# A nanobody against ribosomal protein bS6

The starting design is a 126-residue nanobody that the models cannot place on its target with any confidence. That target is the small ribosomal subunit protein bS6, from an unclassified member of candidate division Zixibacteria. All structures and binding effects here are computed estimates, untested by experiment.

Target sequence: MRTYELTFILNPNLDEETVSAEIKKIEDQIKSLNGKVLEIQPLGLRSLTYEIKKHRQGNYITIYYEAEPGVSTQIENTMKLNESILRFLTIVLRPSEYTRKEKEEKETPQPESSE

Starting nanobody: QVQLVESGGGLVQAGGSLRLSCAASGRTSSIYTMGWFRQAQGKEREFVATIATIAGSTYYTNSVKGRFTISRDDATNTVYLQMNSLKPEDTAIYYCAASRTMNIRRIRLRSFYDYWGQGTQVTVSS

The predicted pose of the binder on its target:
């Protein structure tokens, strides 16, 4: 199992239902390949550094997932054929690079945590 | 920008069943996680169950596994909590909650959720 950061950019003109459907397709493919989706971050419309497929903006989404080696290649191969996706990038993360702040803990866990 | 309205609470005898509903309105396609928390008198609000709205994955606190079922109706943007084999310990105000993100490490945490309903009282008598 490795941790992956997949960032992809959708056509900015897609409505919210279509955006959700595109995200679901990727999530479903990850699961079908025995991966586990850890986090979905819909980052919203952003200006592009340069024009991509005649667009100057894109809708950015980041998905973090765990999977066996080789799964990310299959996901990317599917994304290459998807005209709604302007660009994508997958990064393999070390466990320390995928860090999430534990904001919901009301206090620092105490030794033994009997409280 | 998202509004959550709970219904279905009430008084029930131990061993009985209730079905809670949470209707979401507004920009609901921006919601990736919906779930239920509960707060018994004198206690903090605690996680009960959640569903990832796109993938349909479900998560439960241990004390309700096998008794409670969370589900979602995509057509109506409504999440349900079917509560069976109710116990007096299940007595609480039940709150619907929703998040603009999905994160399996955070779905049990109260601050992960951006939107909250008003709550519905569930009382289980012995």
């Amino acid at each position: 199992m490795r941790t992956y950061e997949l960032t992809f950019i959708l056509n900015p003109n897609l409505d919210e239902e279509t955006v959700s459907a595109e995200i679901k397709k990727i999530e479903d493919q990850i699961k079908s390949l025995n991966g586990k989706v850890l986090e979905i971050q819909p980052l919203g419309l952003r200006s592009l550094t340069y024009e991509i497929k005649k667009h100057r903006q894109g809708n950015y989404i980041t998905i973090y997932y765990e999977a066996e080696p080789g799964v990310s290649t299959q996901i990317e191969n599917t994304m290459k054929l998807n005209e709604s996706i302007l660009r994508f990038l997958t990064i393999v993360l070390r466990p320390s690079e995928y860090t999430r702040k534990e904001k919901e803990e009301k206090e620092t866990p105490q030794p033994e945590s009997s409280e | 920008q998202v509004q959550l309205v709970e219904s279905g609470g009430g008084l029930v005898q131990a061993g009985g069943s209730l079905r809670l509903s949470c209707a979401a309105s507004g920009r609901t396609s921006s919601i990736y996680t919906m779930g239920w928390f509960r707060q018994a008198q004198g206690k903090e609000r605690e996680f009960v169950a959640t569903i990832a709205t796109i993938a349909g994955s479900t998560y439960y606190t241990n004390s309700v596994k096998g008794r409670f079922t969370i589900s979602r109706d995509d057509a109506t943007n409504t999440v349900y909590l079917q509560m069976n084999s109710l116990k007096p310990e299940d007595t609480a105000i039940y709150y619907c909650a929703a998040s603009r993100t999905m994160n399996i490490r955070r779905i049990r945490l109260r601050s992960f959720y951006d939107y909250w309903g008003q709550g519905t009282q569930v009382t289980v008598s012995s």

Residues are numbered sequentially along each chain, without an antibody numbering scheme. Each mutant is compared with the parent sequence, meaning the best design so far.

## The CDR3 loop

Q: Would N to S at position 103 help or hurt the predicted interaction with the target?

A: Neither, really. This mutation swaps one small polar side chain for another, and neither version has a reliable pose from which to read contacts. The parent sequence stays.

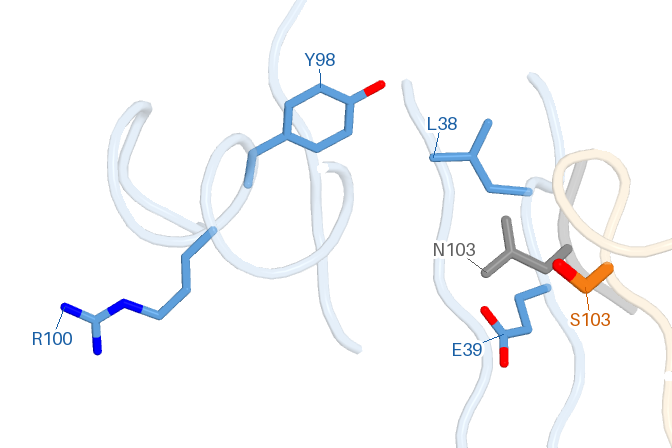
N to S at position 103 near target L38, E39 and Y98, with the old side chain gray, the new one orange and target residues blue. These views use one predicted model apiece and draw its polar contacts as dashes; the text follows the consensus of the predictions, so the two can differ.

Q: True or false: R to Y at position 106 would favor modeled binding.

A: False; it is predicted to disfavor binding. An aromatic ring replaces a flexible positive side chain, but with the placement still uncertain, no contact explains the drop. The binder keeps R106.

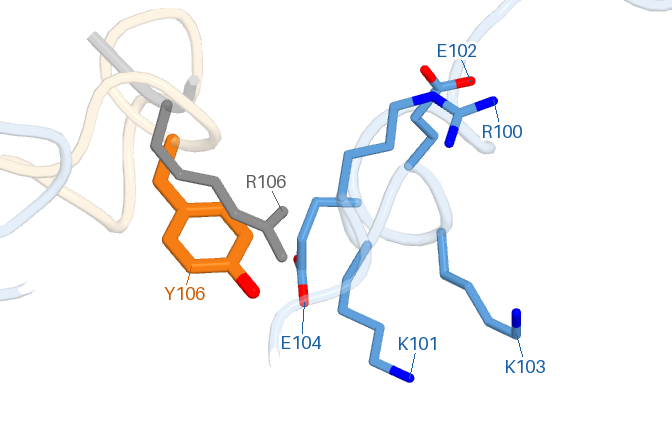
R to Y at position 106, with target residues R100 through E104.

## The CDR2 loop

Q: Does S to D at position 57 leave the predicted affinity intact?

A: Predicted affinity actually increases. The nanobody now has a credible pose, in which D57 forms a salt bridge with K31 on a target helix. Serine has no charge to offer that lysine, so the new pairing plausibly helps settle the binder. This mutant becomes the parent sequence.

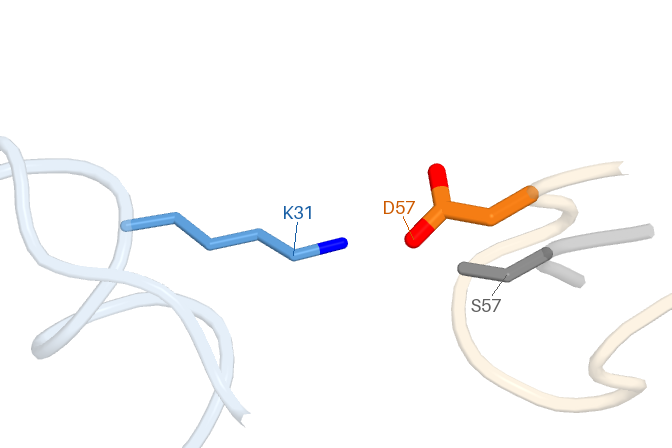
S to D at position 57, with target K31.

Q: Is A to S at position 55 tolerated without loss of modeled affinity?

A: Yes, and modeled affinity even improves greatly. Both side chains only graze target E27 and K31, so local contacts do not explain the gain, although a small hydroxyl may suit these charged neighbors. The pose shifts: binder I54 now packs on target I23 and binder I104 on target K36, while binder S29 loses a backbone hydrogen bond to target S20. S55 is carried forward.

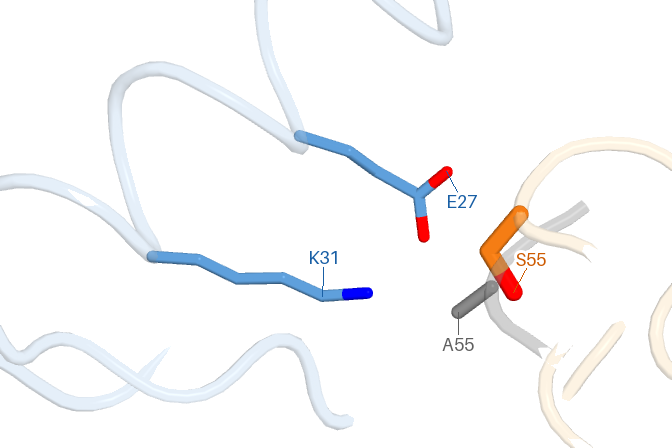
A to S at position 55, with target E27 and K31.

## Across CDR3 and CDR2

Q: How would you characterize the predicted effect of R to K at position 100?

A: Neutral: predicted binding is essentially unaltered. The pose moves somewhat, but both residues carry a positive charge and merely brush target P42. The binder retains R100.

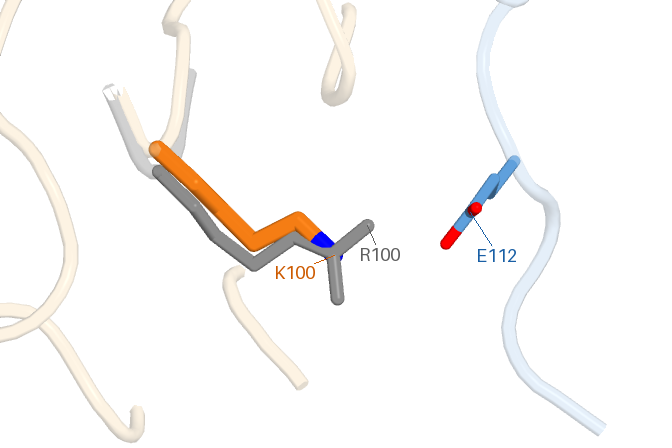
R to K at position 100, with target E112.

Q: Would M to I at position 102 help or hurt the modeled interaction?

A: It is predicted to hurt badly. Binder M102 packs on target strand residues E39 and I40 and forms a backbone-to-backbone hydrogen bond with I40. Isoleucine keeps the I40 contacts but loses E39, perhaps because a side chain that branches next to the backbone fits poorly here.

The pose also shifts, separating binder Y32, I104 and R106 from target I40, K36 and K106, respectively. Binder S29 gains a hydrogen bond to target E16, but binder D57 approaches the similarly charged target E27. M102 stays.

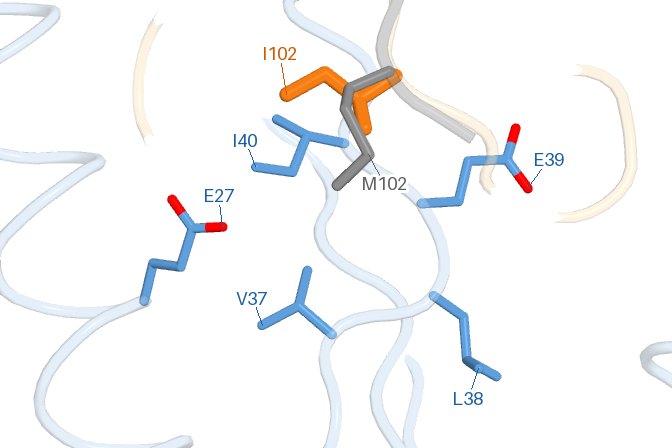
M to I at position 102, with target E27 and V37 through I40.

Q: True or false: S to F at position 55 would favor predicted binding.

A: False; predicted binding is far weaker. Where serine lightly meets target E27 and K31, phenylalanine packs on T7, I9, Y60, R87, F88 and L89, in a different pose altogether. The bulky ring may be incompatible with the earlier arrangement, and its new packing does not compensate. The parent sequence keeps S55.

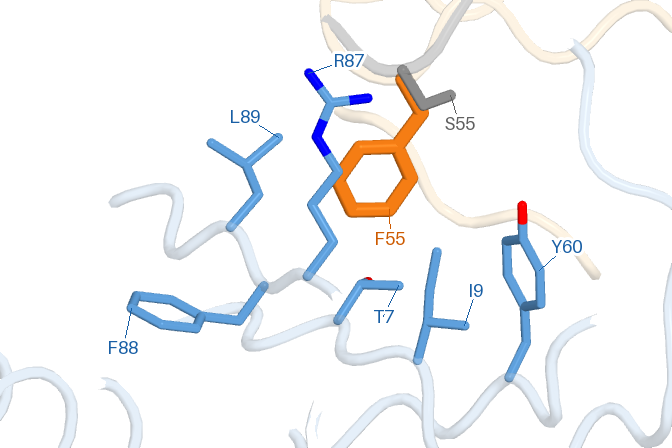
S to F at position 55, with the old binder laid onto the new pose beside target T7, I9, Y60 and R87 through L89.

Q: Does I to F at position 104 leave the computed affinity intact?

A: No, computed affinity drops sharply. Both residues pack on target K36 and L38 and share a backbone hydrogen bond with L38, so the contacts do not explain the loss. The pose does shift, which suggests that the ring is awkward to accommodate. I104 is retained.

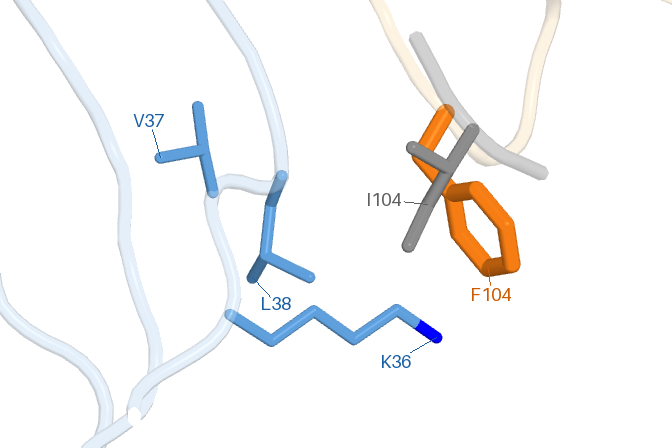
I to F at position 104, with target K36, V37 and L38.

Q: Is Y to I at position 115 tolerated without loss of predicted affinity?

A: Yes, predicted affinity is about unchanged. Despite some movement in the pose, neither residue makes lasting contact with the target, which probably accounts for the indifference. The binder keeps Y115.

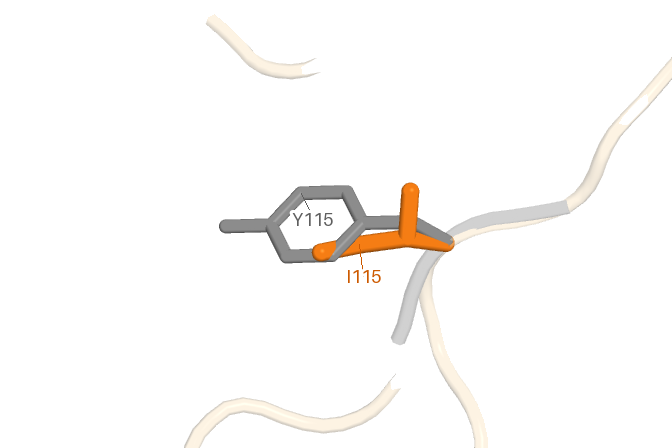
Y to I at position 115, with the old binder laid onto the new pose and no target residue near enough to draw.

Q: How would you characterize the modeled effect of M to Y at position 102?

A: Neutral: modeled binding holds steady. Tyrosine preserves the backbone bond to target I40 and the packing on E39 and I40, and it also reaches V37 and L38. Binder N103 gains a hydrogen bond to target E102, but binder I104 leaves target K36 and binder D57 nears the negative target E27.

Tyrosine, like methionine, has no branch at its first side-chain carbon, so the trouble with isoleucine seems to be shape more than bulk. M102 remains.

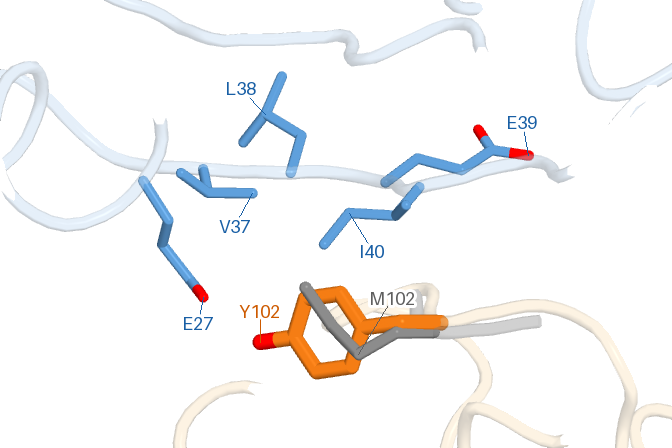
M to Y at position 102, with target E27 and V37 through I40.

Q: Would L to Q at position 109 help or hurt the predicted interaction?

A: Neither, really. Leucine and glutamine both just skim target K106, so polarity appears to matter little here. Binder N103 gains a hydrogen bond to target E102 without a clear benefit, and L109 stays.

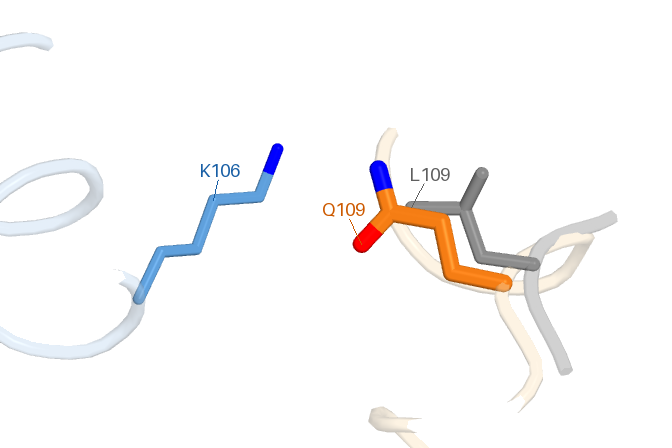
L to Q at position 109, with target K106.

Q: True or false: L to V at position 109 would favor computed binding.

A: False; computed binding is about the same. The pose shifts, and a faint contact with target K106 gives way to an equally faint one with Q110. The parent sequence is unchanged.

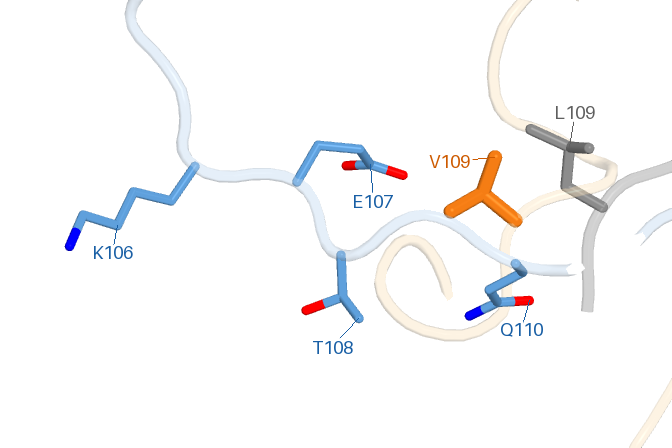
L to V at position 109, with target K106, E107, T108 and Q110.

Q: Does I to L at position 54 leave the predicted affinity intact?

A: Predicted affinity actually rises. Both isomers pack on I23 and K24 of the target helix, and the contact changes lie elsewhere. In CDR1, R27 gains a salt bridge with target E16, while S29 packs on target E17 and recovers its backbone hydrogen bond to S20.

Binder Y32, M102 and I104 give up packing on target I40, E39 and K36, respectively. Leucine's shape may let CDR1 lie more closely along the helix, outweighing those losses. L54 joins the parent sequence.

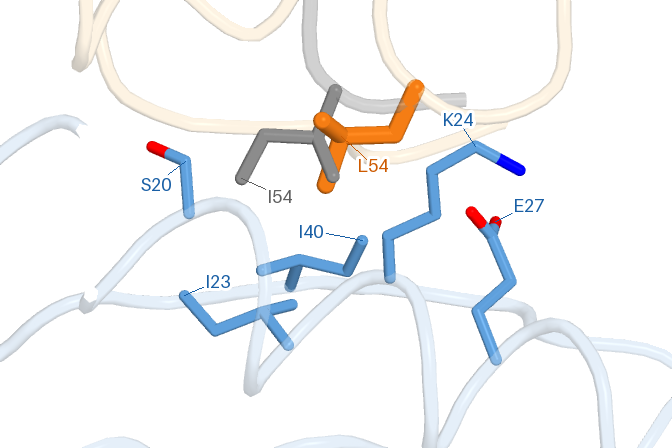
I to L at position 54, with target S20, I23, K24, E27 and I40.

## Across CDR3 and CDR1

Q: Is T to D at position 101 tolerated without loss of modeled affinity?

A: No, modeled affinity falls steeply. Threonine only lightly touches target I40, Q41 and P42, yet with aspartate the binder no longer has a dependable pose. A negative charge near target E39 or an altered loop shape could be responsible, but no contacts are available to decide. T101 stays.

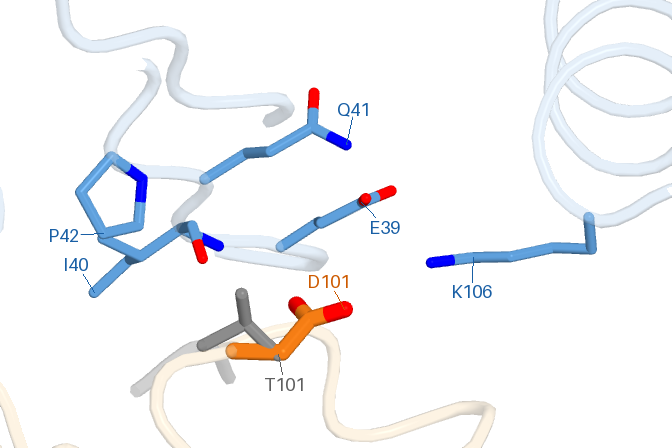
T to D at position 101, with the mutant laid onto the earlier pose beside target E39 through P42 and K106.

Q: How would you characterize the predicted effect of I to Q at position 104?

A: Unfavorable: predicted binding suffers. Glutamine keeps the backbone bond and packing with target L38 and adds a hydrogen bond to K36. However, binder S30 and N103 lose their hydrogen bonds to target E16 and E102, respectively. Since phenylalanine also fares poorly, this spot seems to prefer a compact aliphatic side chain. I104 is kept.

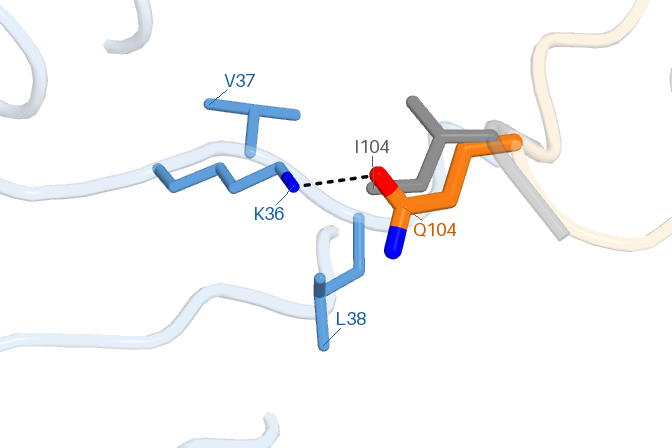
I to Q at position 104, with target K36, V37 and L38.

Q: Would R to K at position 106 help or hurt the modeled interaction?

A: Neither, really. The binder's arginine packs on target E102 but sits near the positive charge of target K106. Lysine packs on both and forms a salt bridge with E102, while binder M102 regains target E39. These additions bring no clear predicted gain, possibly because exposed salt bridges compete with water. The binder keeps R106.

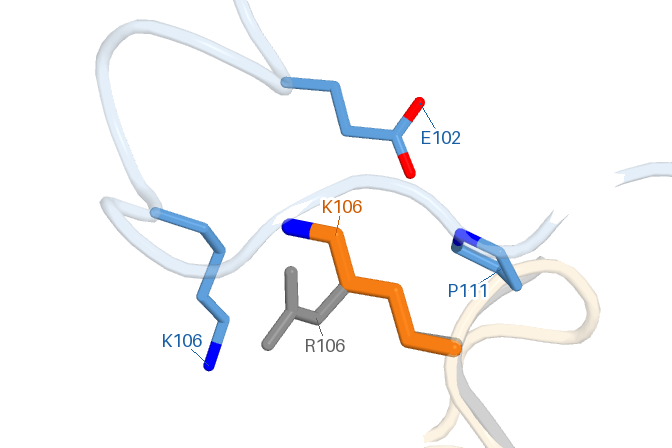
R to K at position 106 of the binder, with target E102, K106 and P111.

Q: True or false: Y to L at position 32 would favor predicted binding.

A: False; it is expected to disfavor binding. Tyrosine hydrogen-bonds to target S20 and packs on S20, I23 and P42. Leucine, shorter and lacking a hydroxyl, packs only on I40 and P42. Binder S29 also loses its packing on target E17, and binder S30 its bond to target E16, suggesting that tyrosine helps hold CDR1 against the helix. Y32 stays.

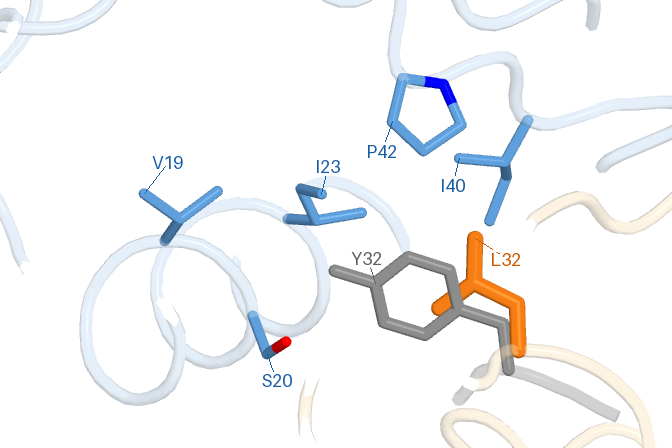
Y to L at position 32, with target V19, S20, I23, I40 and P42.

Q: Does L to Y at position 109 leave the computed affinity intact?

A: Yes, computed affinity is intact. Leucine scarcely reaches target S113, whereas tyrosine packs on target K106 and P109. That gain may be offset in CDR1, where S29 and Y32 lose hydrogen bonds to target S20, and S30 loses its bond to target E16. L109 is retained.

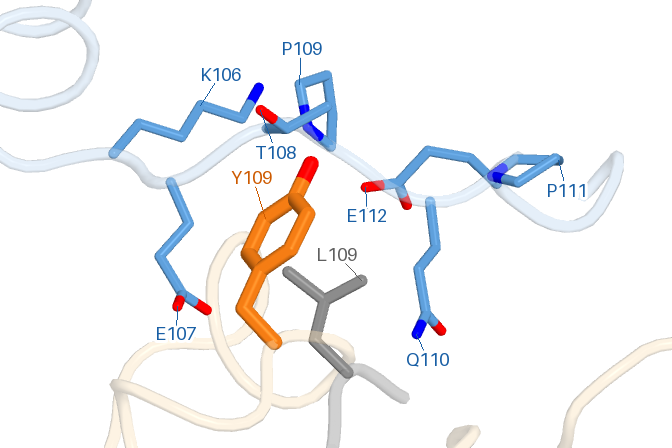
L to Y at position 109, with target residues K106 through E112.

## The whole interface

The best design combines S to D at position 57, A to S at position 55 and I to L at position 54, all in CDR2. It has a confident modeled interface and is predicted to bind far better than the starting nanobody.

Final nanobody: QVQLVESGGGLVQAGGSLRLSCAASGRTSSIYTMGWFRQAQGKEREFVATIATLSGDTYYTNSVKGRFTISRDDATNTVYLQMNSLKPEDTAIYYCAASRTMNIRRIRLRSFYDYWGQGTQVTVSS

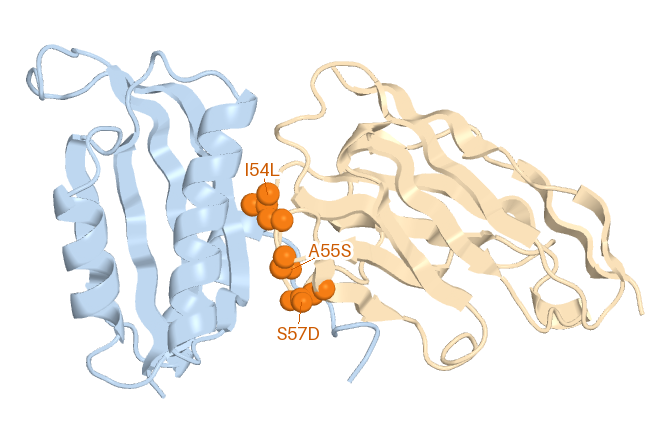
The final complex, with the target pale blue, the binder pale orange and the side chains that differ from the start shown as orange spheres.

The predictions favor a binder that holds both the target helix containing E16 through K31 and the neighboring strand. Along the helix, they favor an acidic residue at binder position 57 to pair with K31, a small serine at 55, and leucine at 54 against I23 and K24. Tyrosine at 32 bridges target S20, I23 and P42, while binder R27, S29 and S30 engage the helix around E16.

Along the strand, binder positions 102 and 104 make backbone hydrogen bonds with target I40 and L38. The models favor methionine or tyrosine at 102, isoleucine at 104 and threonine at 101. Binder N103 hydrogen-bonds to target E39 and E102, binder R105 packs on target Y98, and either arginine or lysine at 106 suits target E102. Binder positions 100, 109 and 115 accept the substitutions tried.

The predictions argue against phenylalanine at 55 or 104, glutamine at 104, isoleucine at 102, aspartate at 101 and leucine at 32. Tyrosine at 106 is also disfavored, though it was tried only before a pose was established. An added contact is worth judging by what it does to the rest of the interface.